Client: The target is a response regulator receiver sensor signal transduction histidine kinase from Fischerella, possibly just one domain of it, and the binder is a nanobody.

Target sequence: MSQESVSATKGNILIVDDQLDNLRVLSTILMDEGYQVCKALNGQMGLIACQTLAPDLILLDINMPDINGYEVCQRLKANWQTCSIPIIFLSVLDDVSDKVKGIKMDGADYITKPFQLEEVVVRVQNQYK

Starting nanobody: QVQLVESGGGSAQPGGSLRLSCAVSGSGWRPLAMGWFRQAPGKQRELVARIIIRSGATNYADSVKGRFTISRDNGWNTVYLQSNSLKPEDSAVYYCNVLLQLIGYPIEWDYWGQGTQVTVSS

Where is the site?

Consultant: The nanobody lies mainly with its CDR3 loop along a target strand, Gln36 to Leu41, and against helices bearing Met31, Met45, Ile48, Ala49, Thr52 and Leu53. Numbering is sequential along each chain, not an antibody scheme. All structures and outcomes here come from computational prediction, with nothing measured in an assay.

Client: What comes of giving the nanobody glutamate in place of Arg54, aspartate in place of Pro106 and tyrosine in place of Glu108?

Consultant: Predicted binding is stronger, and this becomes the working design. Asp106 trades proline's contact with target Met45 for packing and a backbone hydrogen bond with target Leu41, plausibly because it has the amide hydrogen proline lacks. Tyr108 loses the salt bridge to target Lys39 but keeps the backbone bond and rests against Lys39 and Leu41. Position 54, in CDR2, makes no steady contact either way. No single substitution can take the credit.

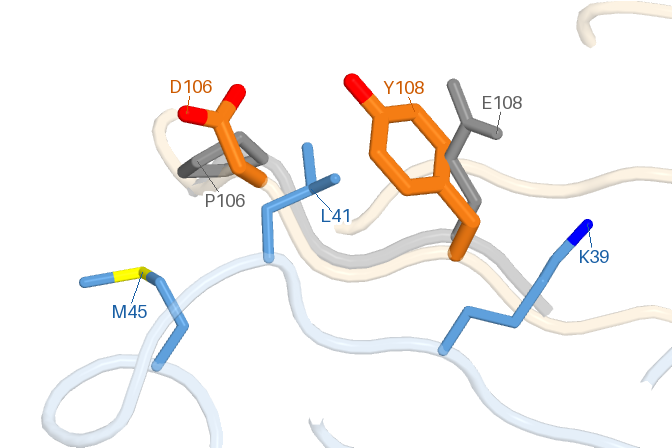
The Tyr108 and Asp106 substitutions with target Lys39, Leu41 and Met45; old side chains are gray, new ones orange and target residues blue. These views use one predicted model apiece and draw its polar contacts as dashes; the text follows the consensus of the predictions, so the two can differ.

Client: And tryptophan in place of Asp106?

Consultant: That is predicted to impair binding severely. Asp106 sits against target Leu41, whereas the variant has no reliable docked structure. The large ring probably does not fit there, so aspartate stays.

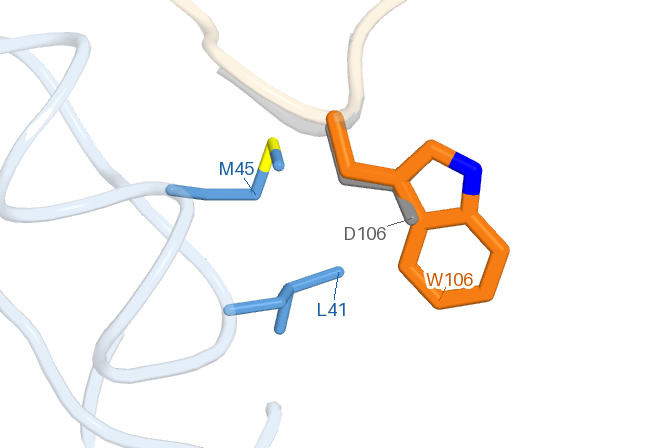
The Trp106 substitution, with target Leu41 and Met45.

Client: What about tryptophan in place of Tyr108?

Consultant: It is predicted to improve binding and joins the working design. The backbone bond to target Lys39 and the packing on Lys39 and Leu41 persist. The broader ring may cover them better, but the unchanged contacts don't establish why it helps.

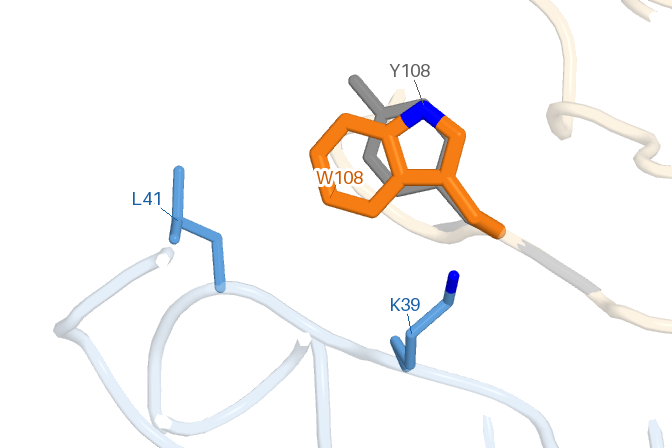
The Trp108 substitution, with target Lys39 and Leu41.

Client: Suppose we put phenylalanine in place of Trp29, valine in place of Tyr105 and tyrosine in place of Trp108?

Consultant: Predicted binding is far weaker, with no dependable placement, so the working design stands. In it, CDR1's Trp29 touches target Leu53, and Tyr105 covers target Met45 and Ile48. Since Tyr108 works in an earlier design, shrinking one or both of those other rings is the likelier cause.

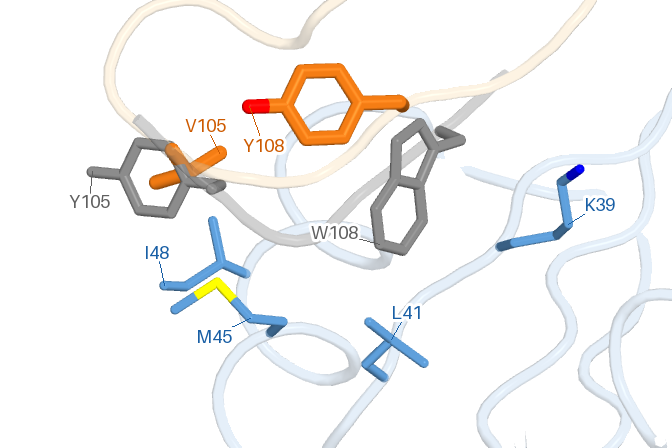
The Tyr108 and Val105 substitutions, with target Lys39, Leu41, Met45 and Ile48.

Client: How about aspartate in place of Ile107, histidine in place of Trp108 and tryptophan in place of Asp110?

Consultant: These are predicted to impair binding greatly and are dropped. No credible complex emerges. Ile107 nestles among target Met45, Ile48 and Ala49, where burying a charge would be costly, and Asp110's salt bridge to target Lys39 is forfeited too.

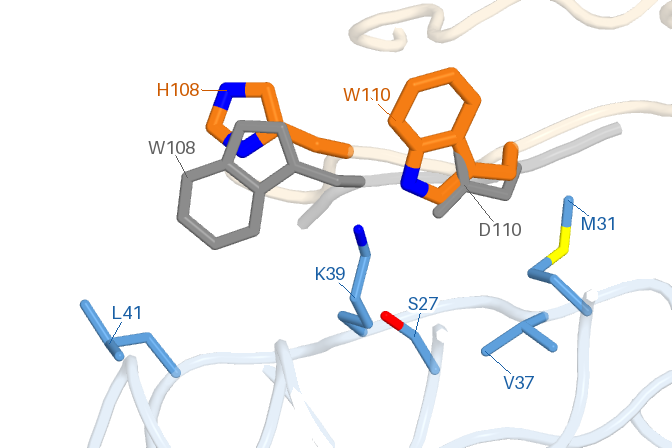
The His108 and Trp110 substitutions, overlaid on the earlier pose, with target Met31, Val37, Lys39 and Leu41.

Client: And aspartate in place of Leu99, asparagine in place of Tyr105 and glycine in place of Asp110?

Consultant: Much weaker predicted binding rules this out, and its position is uncertain. Leu99 only grazes target Lys39. Losing Tyr105's hydrophobic cover or Asp110's charge may matter more, and glycine could loosen the backbone that bonds to target Val37.

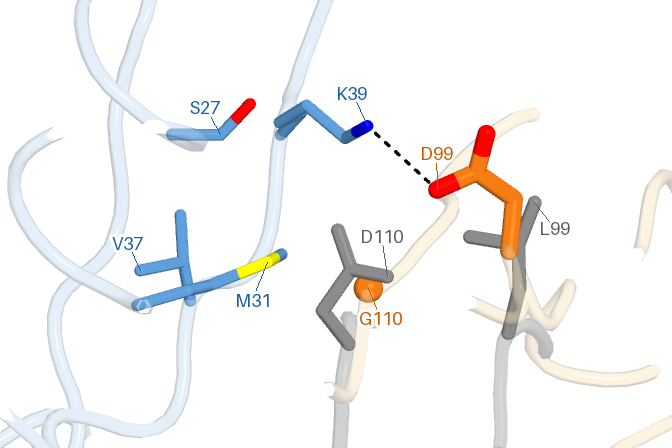
The Gly110 and Asp99 substitutions, with target Ser27, Met31, Val37 and Lys39.

Client: What happens with proline in place of Leu102, leucine in place of Trp109 and leucine in place of Tyr111?

Consultant: Predicted binding is far weaker, without a trustworthy pose, so none is kept. Leu102 and Tyr111 merely brush the target, while Trp109 lies against target Cys38 and Leu53. Leucine may underfill that space, or proline may distort the loop.

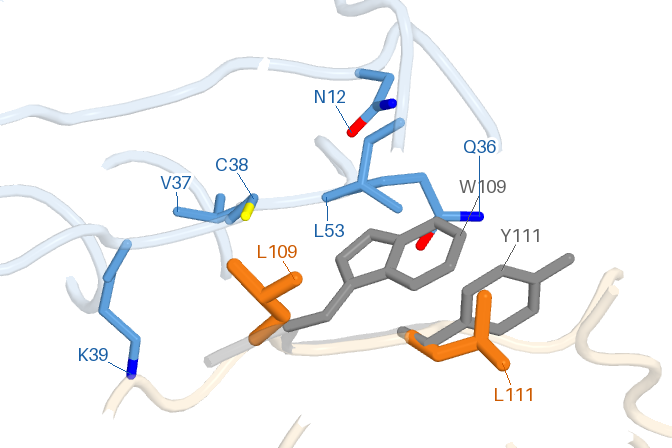
The Leu109 and Leu111 substitutions, overlaid on the earlier pose, with target Gln36, Cys38 and Leu53.

Client: Consider tryptophan in place of Ile107, tyrosine in place of Asp110 and glutamine in place of Tyr111.

Consultant: The combination is predicted to impair binding badly and is set aside. It docks unreliably. Tryptophan may crowd isoleucine's niche by target Ala49, and tyrosine cannot form Asp110's salt bridge.

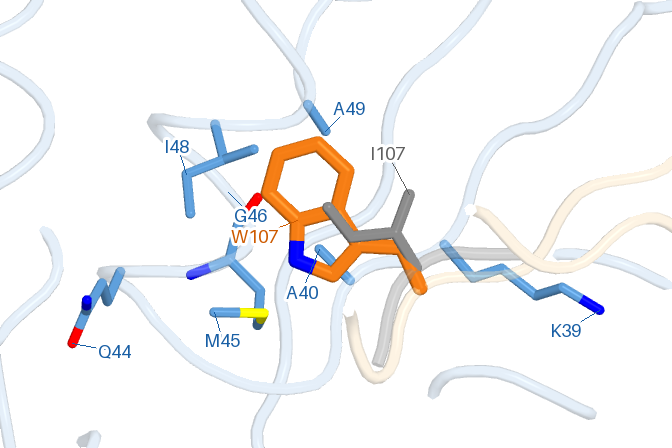
The Trp107 substitution, overlaid on the earlier pose, with target Met45, Ile48 and Ala49.

Client: What if Ile107 stays, with tyrosine in place of Trp108, tyrosine in place of Asp110 and arginine in place of Tyr111?

Consultant: Again predicted binding is much weaker, with no settled pose, and the working design holds. Tyr108 is tolerated earlier, so suspicion falls on replacing Asp110, between target Met31 and Lys39, or Tyr111, beside target Gln36.

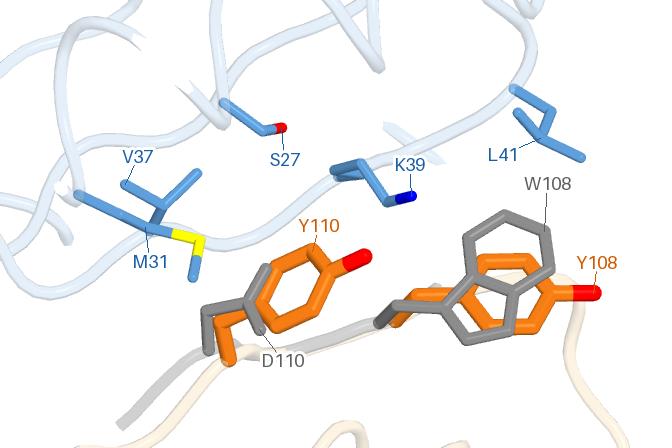
The Tyr110 and Tyr108 substitutions, with target Met31, Val37, Lys39 and Leu41.

Client: And arginine in place of Tyr105, asparagine in place of Asp106 and glutamate in place of Asp110?

Consultant: They are predicted to impair binding sharply and are not adopted. The complex cannot be modelled convincingly. Two substitutions are conservative, while arginine brings charge to target Met45 and Ile48. That makes it a suspect, though glutamate's extra length could also matter.

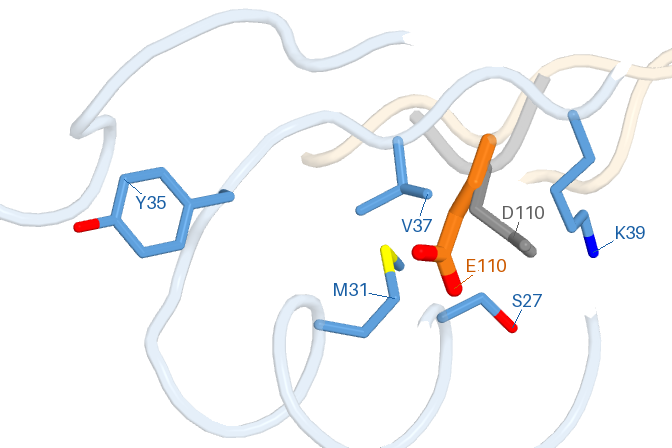
The Glu110 substitution, overlaid on the earlier pose, with target Met31, Val37 and Lys39.

Client: How does the design fare with threonine in place of Ala33, glutamate in place of Trp108 and histidine in place of Asp110?

Consultant: Predicted binding is stronger, making this the working design. The salt bridge to target Lys39 moves from position 110 to Glu108, which gives up the ring's packing. His110 keeps its contact with target Met31 and its backbone bond to target Val37, and now packs against and hydrogen-bonds to Lys39. The pair may complement each other around that lysine, although CDR1's Thr33, with no steady contact, could contribute indirectly. Elsewhere, Leu102 gains packing on target Thr52 and Trp109 on Val37, while Asp106 loses its backbone bond to target Leu41.

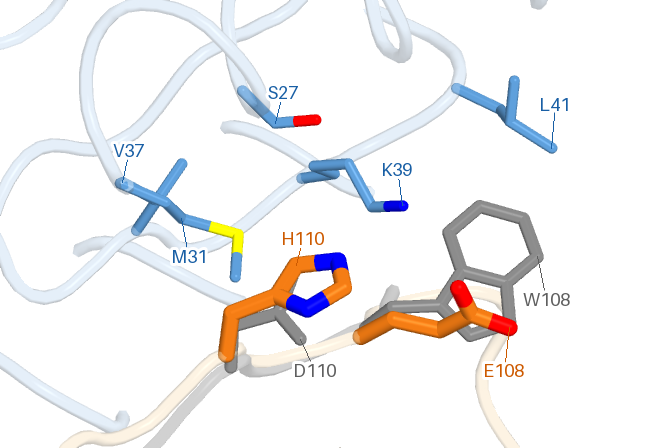
The His110 and Glu108 substitutions, with target Met31, Val37, Lys39 and Leu41.

Client: From there, what about aspartate in place of Tyr105, leucine in place of Ile107 and serine in place of Glu108?

Consultant: Far weaker predicted binding leaves the working design unchanged. No reliable pose remains. The substitutions alter both residues covering target Met45 and Ile48 and remove the salt bridge to target Lys39, so the cause is unresolved.

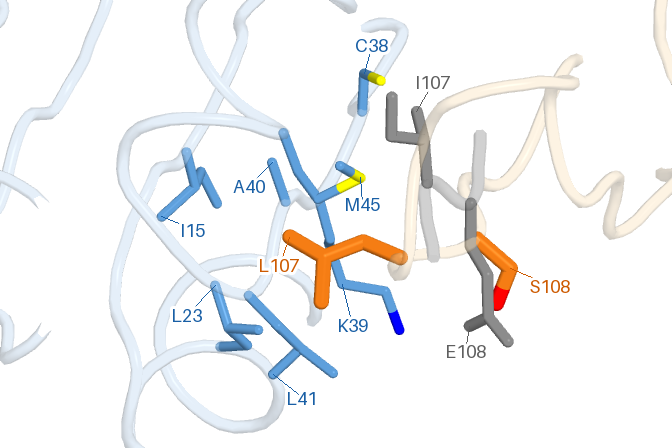
The Leu107 and Ser108 substitutions, overlaid on the earlier pose, with target Lys39, Leu41 and Met45.

Client: And leucine in place of Asn97, glycine in place of Asp106 and leucine in place of Ile107?

Consultant: This set is predicted to impair binding heavily and is discarded. Its placement is unclear. Asn97 and Asp106 now touch the target only lightly, which points toward Ile107's hydrophobic contacts, though either could shape the loop.

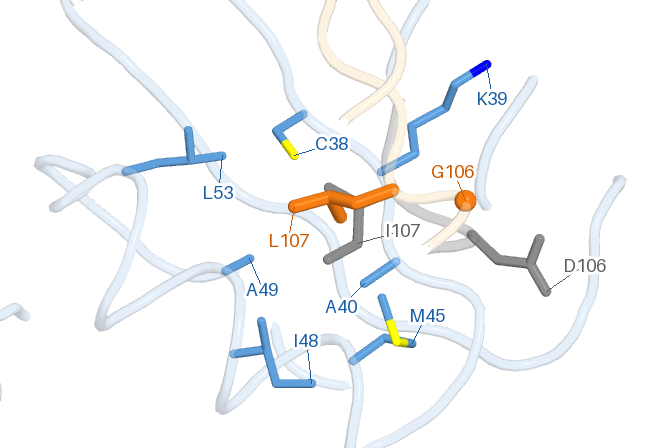
The Leu107 and Gly106 substitutions, with target Lys39, Met45, Ile48 and Ala49.

Client: What of leucine in place of Ile107, phenylalanine in place of Glu108 and alanine in place of Trp109?

Consultant: Predicted binding is much weaker, with no convincing docking, so we keep none. Trp109 now hydrogen-bonds to target Asn12 and packs on it and on target Val37, Cys38 and Leu53. Alanine could replace little of that, though the other substitutions may share the blame.

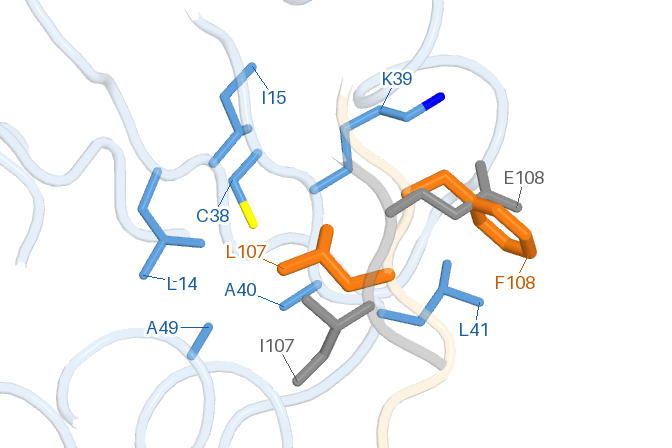
The Leu107 and Phe108 substitutions, overlaid on the earlier pose, with target Cys38, Lys39, Leu41 and Ala49.

Client: Suppose we restore alanine in place of Thr33, proline in place of Asp106 and aspartate in place of His110?

Consultant: Predicted binding is weaker, and the working design stays. Position 33 still makes no steady contact, and Pro106 regains target Met45. Asp110 forms a salt bridge with target Lys39 but lacks histidine's packing on it. Beside Glu108, a second acid may offer less than a ring, though this comparison does not isolate it.

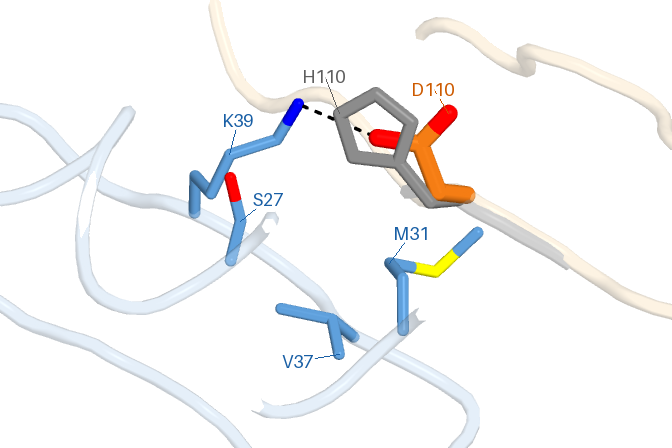
The Asp110 substitution, with target Ser27, Met31, Val37 and Lys39.

Client: What does tryptophan in place of Ile107 do alone?

Consultant: It is predicted to impair binding drastically, so isoleucine stays. The fit against target Met45, Ile48 and Ala49 gives way to no dependable pose. Hydrophobicity alone is apparently insufficient here.

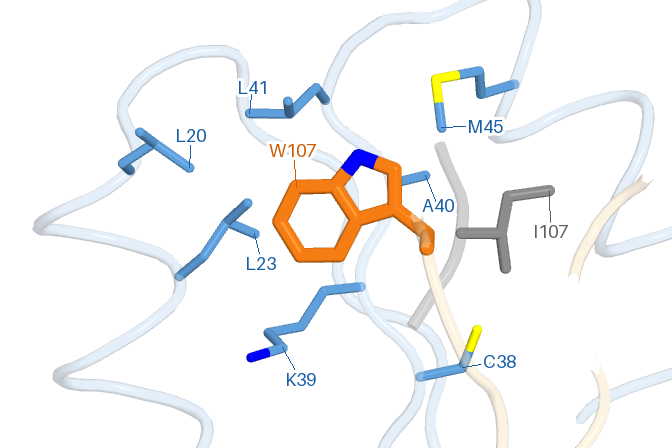
The Trp107 substitution, with target Cys38, Lys39, Ala40, Leu41 and Met45.

Client: And tyrosine in place of Asp106, phenylalanine in place of Ile107 and phenylalanine in place of Trp109?

Consultant: Predicted binding is far weaker, the docking is unresolved, and nothing carries forward. Rings at 106 and 107 may crowd the target, as tryptophan seems to at each. Phe109 also lacks the ring nitrogen needed to bond to target Asn12.

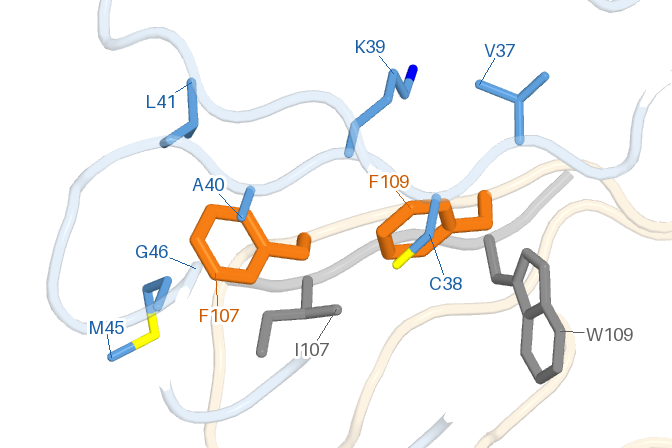
The Phe109 and Phe107 substitutions, overlaid on the earlier pose, with target Val37, Cys38 and Met45.

Client: What about just leucine in place of Ile107?

Consultant: Even this is predicted to impair binding greatly, and it is rejected. Leu107 keeps target Ala49 but exchanges Met45 and Ile48 for Cys38 and Ala40, while Trp109 loses target Val37. The two are isomers, so shape appears decisive, and this substitution could account for the earlier losses in designs containing it.

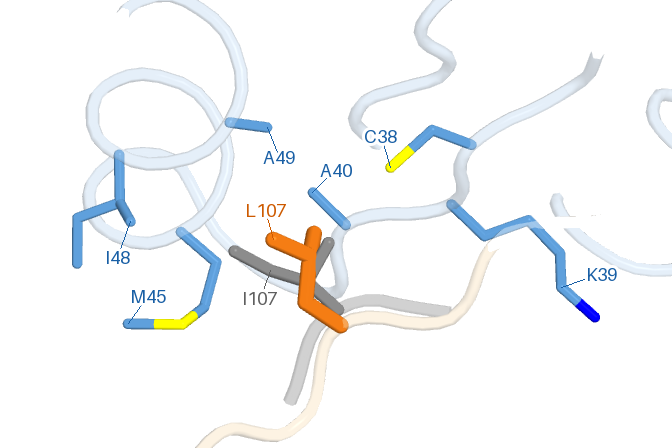
The Leu107 substitution, with target Cys38, Ala40, Met45, Ile48 and Ala49.

Client: Which design is best overall?

Consultant: The working design, which differs from the start by Thr33, Glu54, Asp106 and His110. Its predicted binding is far stronger than the start's, with moderate confidence in the interface.

Its sequence: QVQLVESGGGSAQPGGSLRLSCAVSGSGWRPLTMGWFRQAPGKQRELVARIIIESGATNYADSVKGRFTISRDNGWNTVYLQSNSLKPEDSAVYYCNVLLQLIGYDIEWHYWGQGTQVTVSS

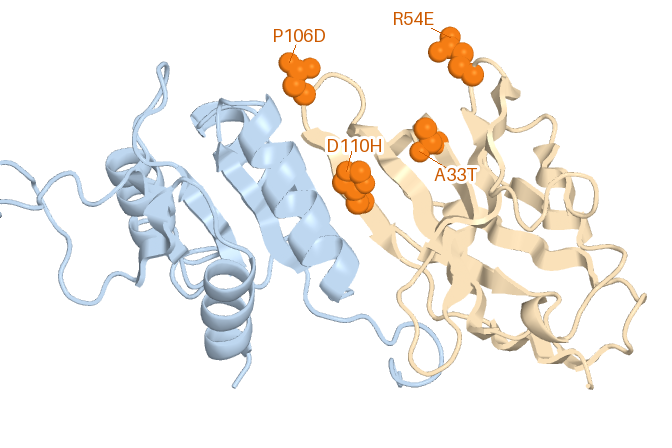
The whole final complex, target pale blue and binder pale orange, with side chains differing from the start as orange spheres.

Client: So what does this target want from a binder?

Consultant: The predictions favor a CDR3 that pairs its backbone with target Lys39 and Val37 through positions 108 and 110. Glu108 with His110 is the preferred combination around Lys39, though tryptophan at 108 also does well beside Asp110.

The clearest preference is isoleucine at 107, against target Met45, Ile48 and Ala49. The predictions also favor keeping large aromatics: Tyr105 over that helix, Trp109 by target Cys38 and Leu53, and Trp29 by Leu53. That evidence is less direct, because none is changed alone. Framework Trp112, never varied, adds contacts around target Met31.

Avoid leucine or tryptophan at 107 and bulky rings at 106, and be wary of small or charged side chains facing the hydrophobic helix.